Biochemist: The target is bacterial uL22, a protein of the large ribosomal subunit.

Its sequence is: MIAHATCRYLRVSPVKVRQVIDLIRGKDVAASQAILTHVTKGSGKCIGKVLHSAISNAKQKGLIEEQLFISKIVADQGPAWKRYRAASFGRAAPIKKRTTHLTIELDLKTQ

The starting antibody Fv is: VH: QVQLQESGPGLVKPSETLSLTCTVSGFSISSNSLHWVRQAPGKGLEWLGVIYTSGNTYYNTPFTSRLTISVDTSKNQFSLKLSSVTAADTAVYYCARYGPRGGFHWGQGTLVTVSS VL: EIVLTQSPDFQSVTPKEKVTITCRASQSVLKRLHWYQQKPDQSPKLLIKHATTLESGIPSRFSGSGSGTDFTLTINSLEAEDAATYYCQQRAIYPETFGQGTKLEIK

Folding the sequences together gives this model.
């Protein structure tokens, strides 16, 4: 691991985030950015911001952007928020709003 | 083959700003890093800096206070401004790209002379 | 900053001989080393990328080897048109740097 970024408490479920990050795991930075521009769901934007932060951290170390690839990308479950909606018999039914902790690690391509 | 062509004044007075534009034809610059390199007469190659289409730049250390590189993807162009020039800045200036297949592909170069 | 030191600075060679140019990096650049040829009054031309990969359109008499800190450009059976200055370039760590150059002349 040469550079990384972590964003906690993303207001997107881990399942939705994992669907997008599976498309870019192991790819170079340029290919990953291109894939993310085609993702129309909101998770594409937030993942793109975390990737941009990882690239910026690599730049501070003098690392050349074209030489970088995603060596590790993980979506961990963050805290869930409970919300309620009307249910039978005058009771409220809980609705779970999940969050995600996203970590992106970059490393140098061998080529 | 991608073509790169430098343009700008060939003569610049000391203390003024050297300004060059590189026009890329044949390919979109959206997947390339875009570089400026110079070569003083009879000397070797000196890397000045890079810009990505995201707007990210990196400048070689001696130039961080004087150098600005910018890109206009709609025109397929990028530019160089070097302020406070002296005779030591006299050189052939090259623009270059680093594309997906690797390595620099160079423009033809333009001589800029800094003289009163 | 990574310093690239080429050897020799200058070499006068006979056609059809084998020529070897070395490039030594002050720290490891892995295979992020490229070779360029520059003829008088011309821009540099890419020969070898990523230490060992021959660029399309470059004659097979050119080859590159090495990894880490020690790199070699080899011209098997020199042609008259190969008289030029040769530069190595590292692209592992900013700032990107070039070797000082090796000038080849024909005897």
């Amino acid at each position: 691991m040469i550079a990384h970024a972590t964003c906690r408490y993303l207001r997107v479920s881990p399942v939705k985030v994992r669907q997008v990050i599976d498309l870019i795991r192991g790819k170079d930075v340029a290919a990953s950015q291109a894939i993310l521009t085609h993702v129309t769901k909101g998770s594409g934007k937030c993942i793109g911001k975390v990737l941009h932060s990882a690239i910026s951290n690599a730049k501070q170390k003098g690392l050349i952007e074209e030489q970088l690839f995603i060596s590790k990308i993980v979506a961990d479950q963050g805290p869930a928020w409970k919300r309620y909606r009307a249910a039978s018999f005058g009771r409220a039914a809980p609705i779970k709003k999940r969050t995600t902790h996203l970590t992106i690690e970059l490393d140098l391509k061998t080529q | 083959q991608v073509q790169l062509q430098e343009s700008g004044p060939g003569l610049v007075k000391p203390s003024e700003t050297l300004s060059l534009t590189c026009t890329v034809s044949g390919f979109s610059i959206s997947s390339n890093s875009l570089h400026w390199v110079r070569q003083a007469p009879g000397k070797g190659l000196e890397w000045l800096g890079v810009i990505y289409t995201s707007g990210n730049t990196y400048y070689n250390t001696p130039f961080t206070s004087r150098l600005t590189i910018s890109v206009d993807t709609s025109k397929n162009q990028f530019s160089l401004k070097l302020s406070s020039v002296t005779a030591a800045d006299t050189a052939v200036y090259y623009c270059a790209r680093y594309g997906p297949r690797g390595g620099f592909h160079w423009g033809q170069g333009t001589l800029v002379t800094v003289s009163s | 900053e990574i310093v690239l030191t080429q050897s020799p600075d200058f070499q006068s060679v006979t056609p059809k001989e084998k020529v070897t140019i070395t490039c030594r990096a002050s720290q490891s650049v892995l295979k992020r080393l490229h070779w360029y040829q520059q003829k008088p009054d011309q821009s540099p031309k890419l020969l070898i990328k990523h230490a060992t990969t021959l660029e399309s359109g470059i004659p097979s008499r050119f080859s590159g080897s090495g990894s880490g800190t020690d790199f070699t450009l080899t011209i098997n059976s020199l042609e008259a048109e190969d008289a030029a200055t040769y530069y190595c370039q590292q692209r592992a760590i900013y700032p990107e740097t070039f070797g000082q150059g090796t000038k080849l002349e024909i005897k």

Where does it sit?

Structural biologist: On the target stretch from Lys59 to Gln67, and beside its C-terminal tail. Binder residues carry VH or VL, numbered sequentially along each chain; the rest are the target's. All structures and binding effects here are computed, not measured.

Biochemist: Is the first trial, VH S33R, an upgrade or a downgrade?

Structural biologist: A predicted downgrade. VH Ser33 in CDR-H1 hydrogen-bonds to Glu66. Arginine might seem to suit an acid, but the variant cannot be placed reliably, perhaps because there is too little room.

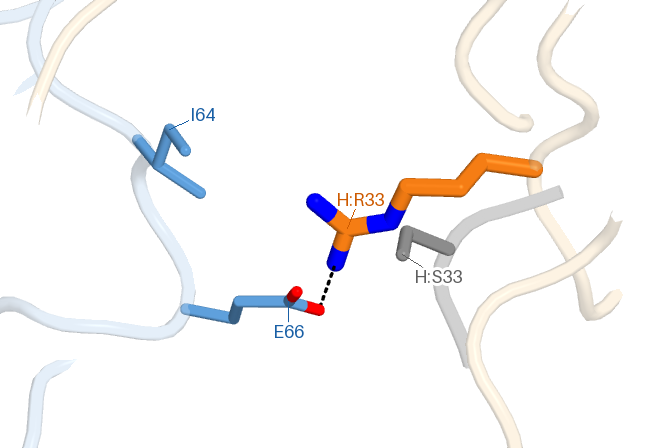
VH S33R near target Ile64 and Glu66, with the old side chain gray, the new orange and target residues blue. These views use one predicted model apiece and draw its polar contacts as dashes; the text follows the consensus of the predictions, so the two can differ.

Biochemist: Does combining VH Y52R, VL R32K and VL Y94H give a better binder?

Structural biologist: No, a poorer one in the predictions. VH Tyr52 lies against Glu65 and Glu66, VL Arg32 hydrogen-bonds to Gln67 and the Lys109 backbone, and VL Tyr94 covers Gly62 through Ile64. No dependable complex emerges, and no single change can be blamed.

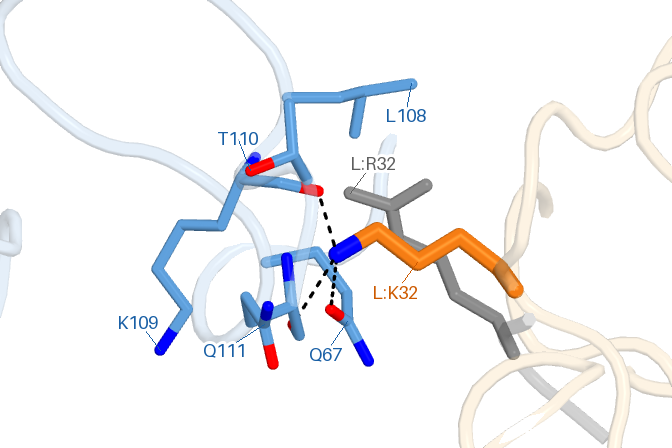
VL R32K near target Gln67 and Lys109.

Biochemist: Do VH Y52L, VL R32F and VL R91L together weaken binding?

Structural biologist: Yes, modelled binding is weaker, and the pose is uncertain. Hydrophobic replacements cannot supply the hydrogen bonds of VH Tyr52 and VL Arg32, or the salt bridge from VL Arg91 to Glu66, which may explain it.

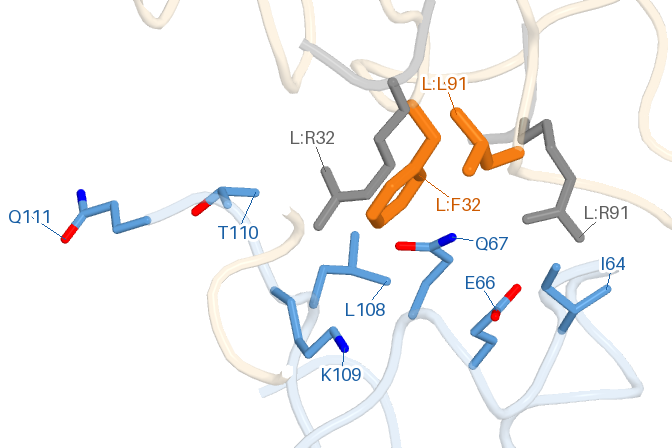
VL R32F and R91L near target Ile64, Glu66 and Gln67.

Biochemist: What does VL R91M alone do to target engagement?

Structural biologist: It is expected to weaken it. VL Arg91 in CDR-L3 rests against Ile64 while pairing with Glu66. Methionine is long but neutral, so the lost charge is a likely cause, though there is no trustworthy structure to show it.

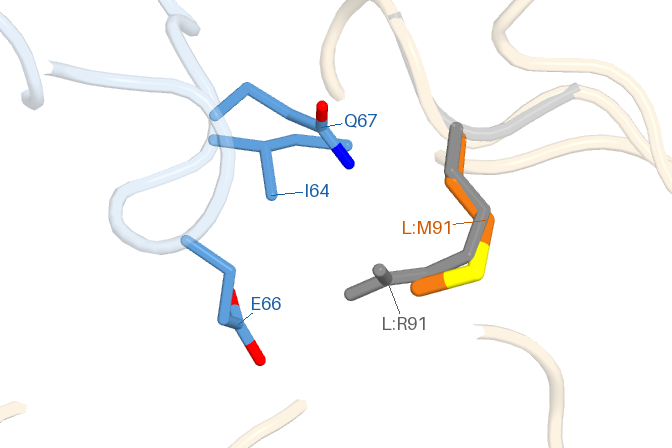
VL R91M laid onto the earlier design's pose, near target Ile64, Glu66 and Gln67.

Biochemist: Is the VL A92L variant a weaker or stronger partner?

Structural biologist: Stronger, the predictions suggest, and it becomes the running best. Alanine only grazes Ile64. Leucine reaches Leu108, and its backbone hydrogen-bonds to that of Ile64. VL Ile93 also gains contact with Leu63 and VL Tyr94 bonds to the Glu65 backbone, although VL Arg91 leaves Ile64. The larger hydrophobic group seems to seat CDR-L3 better.

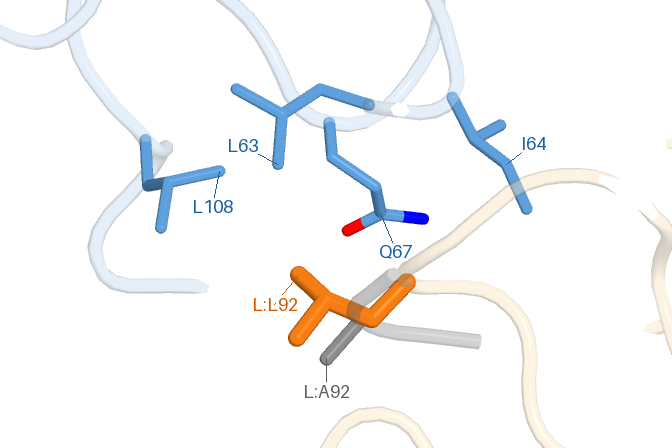
VL A92L among target Leu63, Ile64, Gln67 and Leu108.

Biochemist: With that leucine kept, is VH Y98R an upgrade or a downgrade?

Structural biologist: A computed downgrade. VH Tyr98 in CDR-H3 leans on Glu66, whereas the arginine variant has no well-defined placement. Again, adding positive charge near this glutamate is apparently not enough.

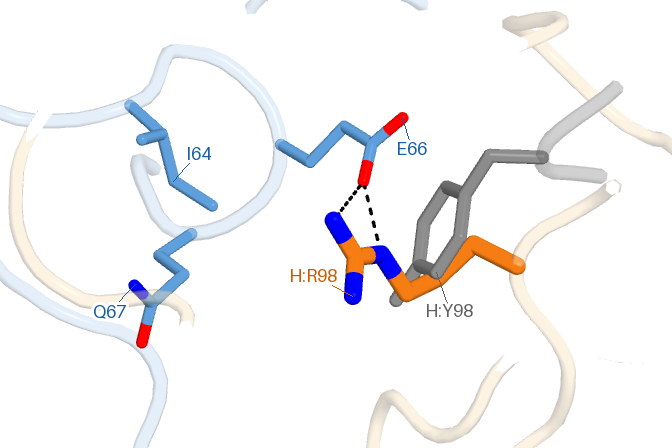
VH Y98R near target Ile64, Glu66 and Gln67.

Biochemist: Does the VL Y94K version bind better than the running best?

Structural biologist: No, it is predicted to be far poorer. VL Tyr94 lies over Leu63 and Ile64 and hydrogen-bonds to the backbones of Gly62 and Glu65. Lysine yields no convincing pose, plausibly because a flexible, charged chain cannot replace a ring on that hydrophobic patch.

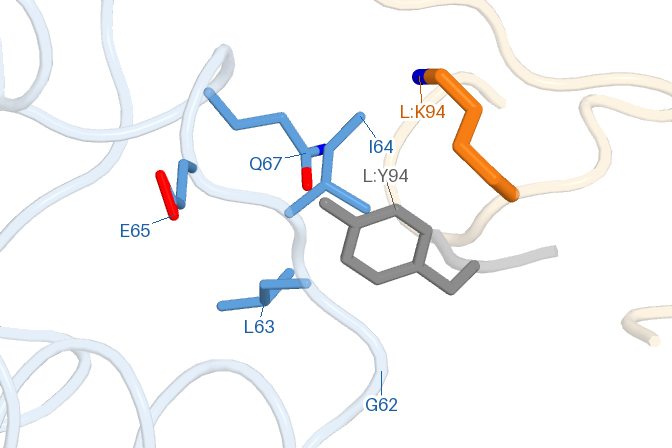
VL Y94K beside target Gly62, Leu63, Ile64 and Glu65.

Biochemist: Do VH Y58H, VH Y98V and VL R32A make a weaker binder?

Structural biologist: No, a stronger one as modelled, and all three carry forward. The old side chains press against Lys59, Glu66 and Gln67 respectively, and the smaller ones only brush them. The hydrogen bonds of VL Arg32 disappear, while VL Leu92 picks up Gln67. These contacts don't explain the gain.

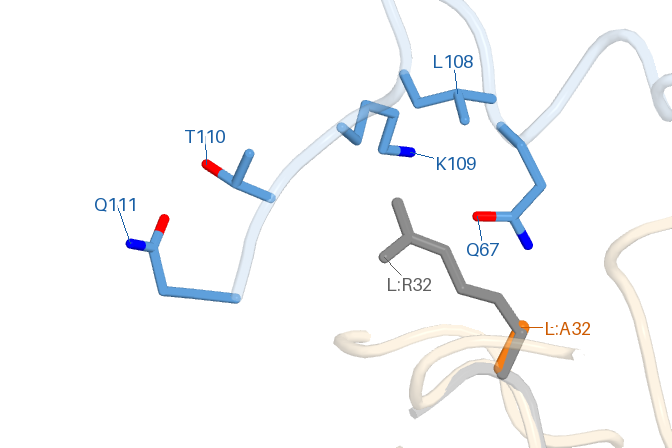
VL R32A near target Gln67 and Lys109.

Biochemist: What follows for engagement from VL A32R, putting the arginine back?

Structural biologist: Stronger predicted engagement, making this the running best. Where alanine hardly reaches Gln67, this CDR-L1 arginine lies along it and hydrogen-bonds to it and to the Lys109 backbone. VH Val98 now meets Glu66, while VL Leu92 loses Gln67 and VL Tyr94 its bond to Glu65. The previous gain therefore probably comes from one or both VH changes.

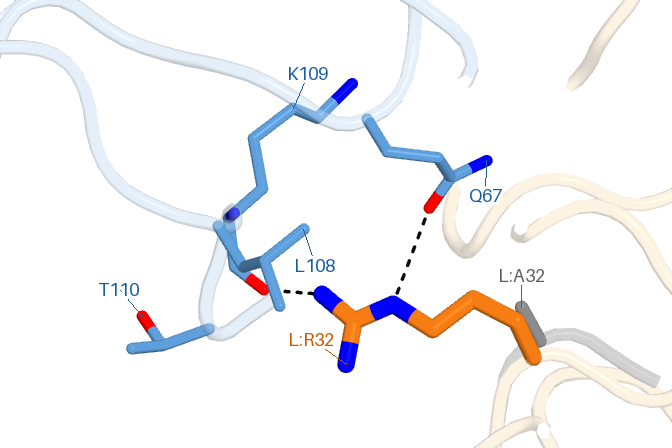
VL A32R near target Gln67, Leu108 and Lys109.

Biochemist: With VH Y52Q, VL L92W and VL Y94Q, is the Fv a weaker or stronger partner?

Structural biologist: Far weaker, by prediction, with no reliable structure. In the running best, VH Tyr52 contacts Ala30, Glu65 and Glu66, VL Leu92 nestles against Leu63 and Leu108, and VL Tyr94 spans Lys59, Leu63 and Ile64. The glutamines may give up aromatic packing and tryptophan may crowd its neighbours, but the effects cannot be separated.

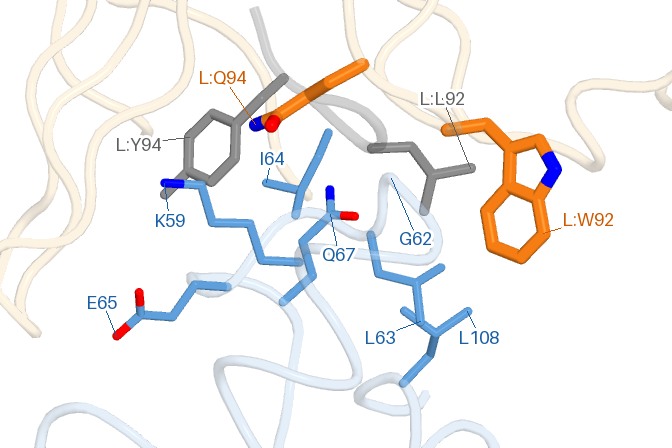
VL L92W and Y94Q near target Lys59, Leu63, Ile64 and Leu108.

Biochemist: On this running best, is VL R91M an upgrade or a downgrade?

Structural biologist: A large predicted downgrade. VL Arg91 here has its Glu66 salt bridge and a hydrogen bond from its backbone to Gln67. Methionine again leaves the pose unresolved, consistent with a need for the charge.

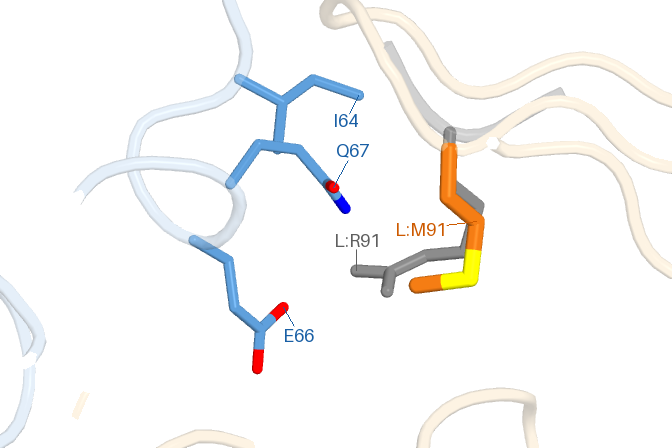
VL R91M overlaid on the earlier design's pose, beside target Ile64, Glu66 and Gln67.

Biochemist: Is the version with VH T53Y, VL R32S and VL I93S a better binder?

Structural biologist: No, it is computed to be much poorer. VH Thr53 skims Ala34, and tyrosine finds no lasting contact. VL Ser32 still hydrogen-bonds to Gln67 but loses the packing there and the bond to Lys109. VL Ser93 scarcely meets Gly62 and Leu63, where isoleucine sits snugly. These losses may add up.

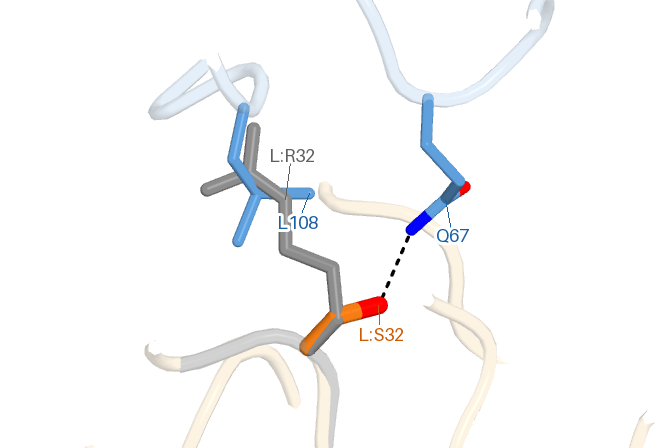
VL R32S near target Gln67 and Leu108, with the old binder laid onto the new pose.

Biochemist: Does VL R91L by itself weaken binding?

Structural biologist: Yes, predicted binding is far weaker. The salt bridge goes and the pose shifts, putting the leucine against Gln111. VH Ser33 and VH His35 lose their hydrogen bonds to Glu66. New contacts, including a bond from VH Asn56 to Glu66, apparently don't compensate, suggesting that the arginine holds the interface in register.

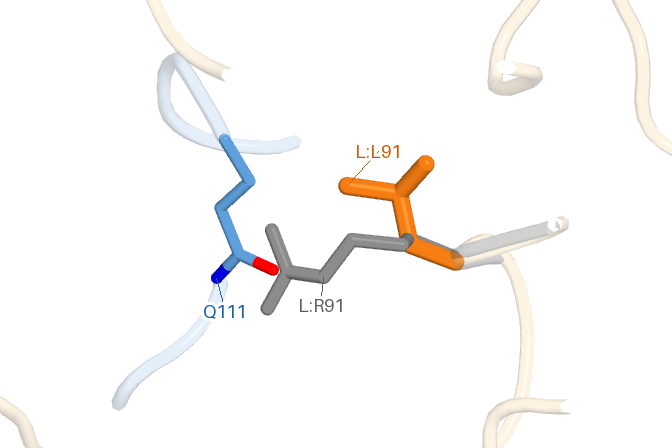
VL R91L near target Gln111, with the old binder laid onto the new pose.

Biochemist: How should VL H50Y affect engagement?

Structural biologist: Little or no difference is expected, so the running best stays. VL His50 in CDR-L2 just reaches Thr110; tyrosine bonds to that residue's backbone and rests on Gln111. Contacts with a possibly mobile chain end may be worth little.

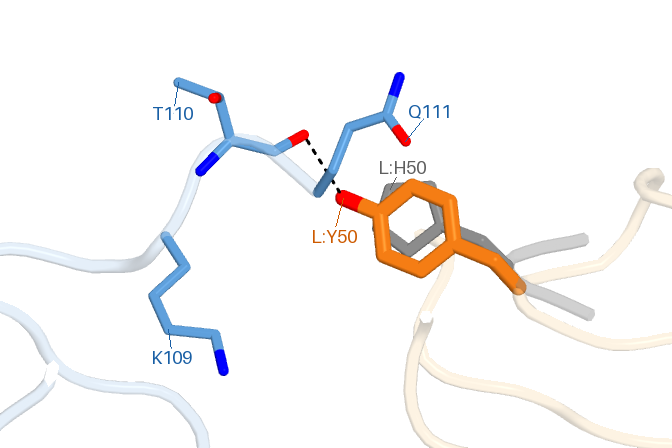
VL H50Y beside target Lys109, Thr110 and Gln111.

Biochemist: Does VL I93S alone give a weaker or stronger partner?

Structural biologist: Weaker, according to the predictions. Isoleucine fits against Gly62 and Leu63, whereas serine only skirts that loop, and VH Val98 loses Glu66. Hydrophobic bulk seems useful here.

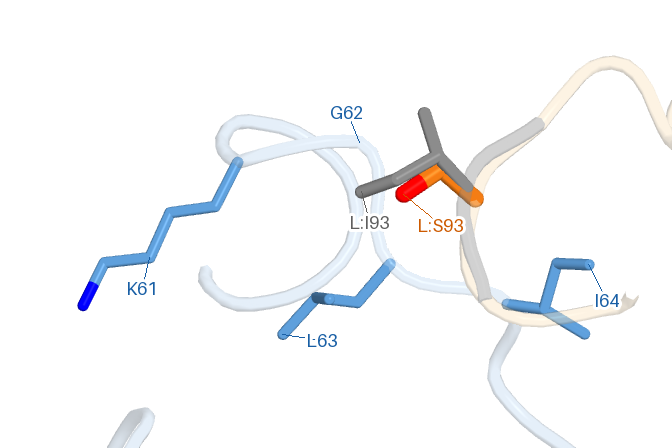
VL I93S beside target Gly62, Leu63 and Ile64.

Biochemist: Which design comes out best overall?

Structural biologist: The one with VH Y58H, VH Y98V and VL A92L. Its predicted binding is far better than the start's, with moderate confidence in the modelled interface.

Its sequence is: VH: QVQLQESGPGLVKPSETLSLTCTVSGFSISSNSLHWVRQAPGKGLEWLGVIYTSGNTHYNTPFTSRLTISVDTSKNQFSLKLSSVTAADTAVYYCARVGPRGGFHWGQGTLVTVSS VL: EIVLTQSPDFQSVTPKEKVTITCRASQSVLKRLHWYQQKPDQSPKLLIKHATTLESGIPSRFSGSGSGTDFTLTINSLEAEDAATYYCQQRLIYPETFGQGTKLEIK

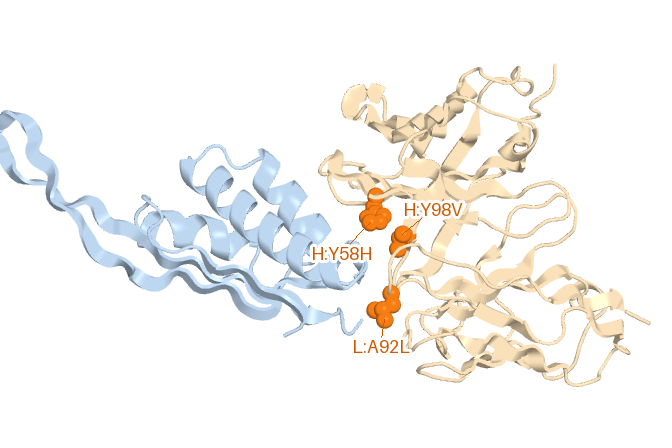
The whole final complex, with the target pale blue, the binder pale orange and side chains that differ from the start as orange spheres.

Biochemist: So what does this target want from a binder?

Structural biologist: The predictions favor a CDR-L3 that covers Gly62 to Ile64 and nearby Leu108 with hydrophobic and aromatic side chains, namely VL Leu92, Ile93 and Tyr94, supported by backbone hydrogen bonds. Around Glu66 they favor a salt bridge from VL Arg91, hydrogen bonds from VH Ser33 and His35, and packing from VH Tyr52 and Val98. VL Arg32 supplies the long polar reach to Gln67 and the Lys109 backbone. They disfavor neutral replacements for VL Arg91, arginine at VH 33 or 98, and trading VL Ile93 for serine or VL Tyr94 for lysine.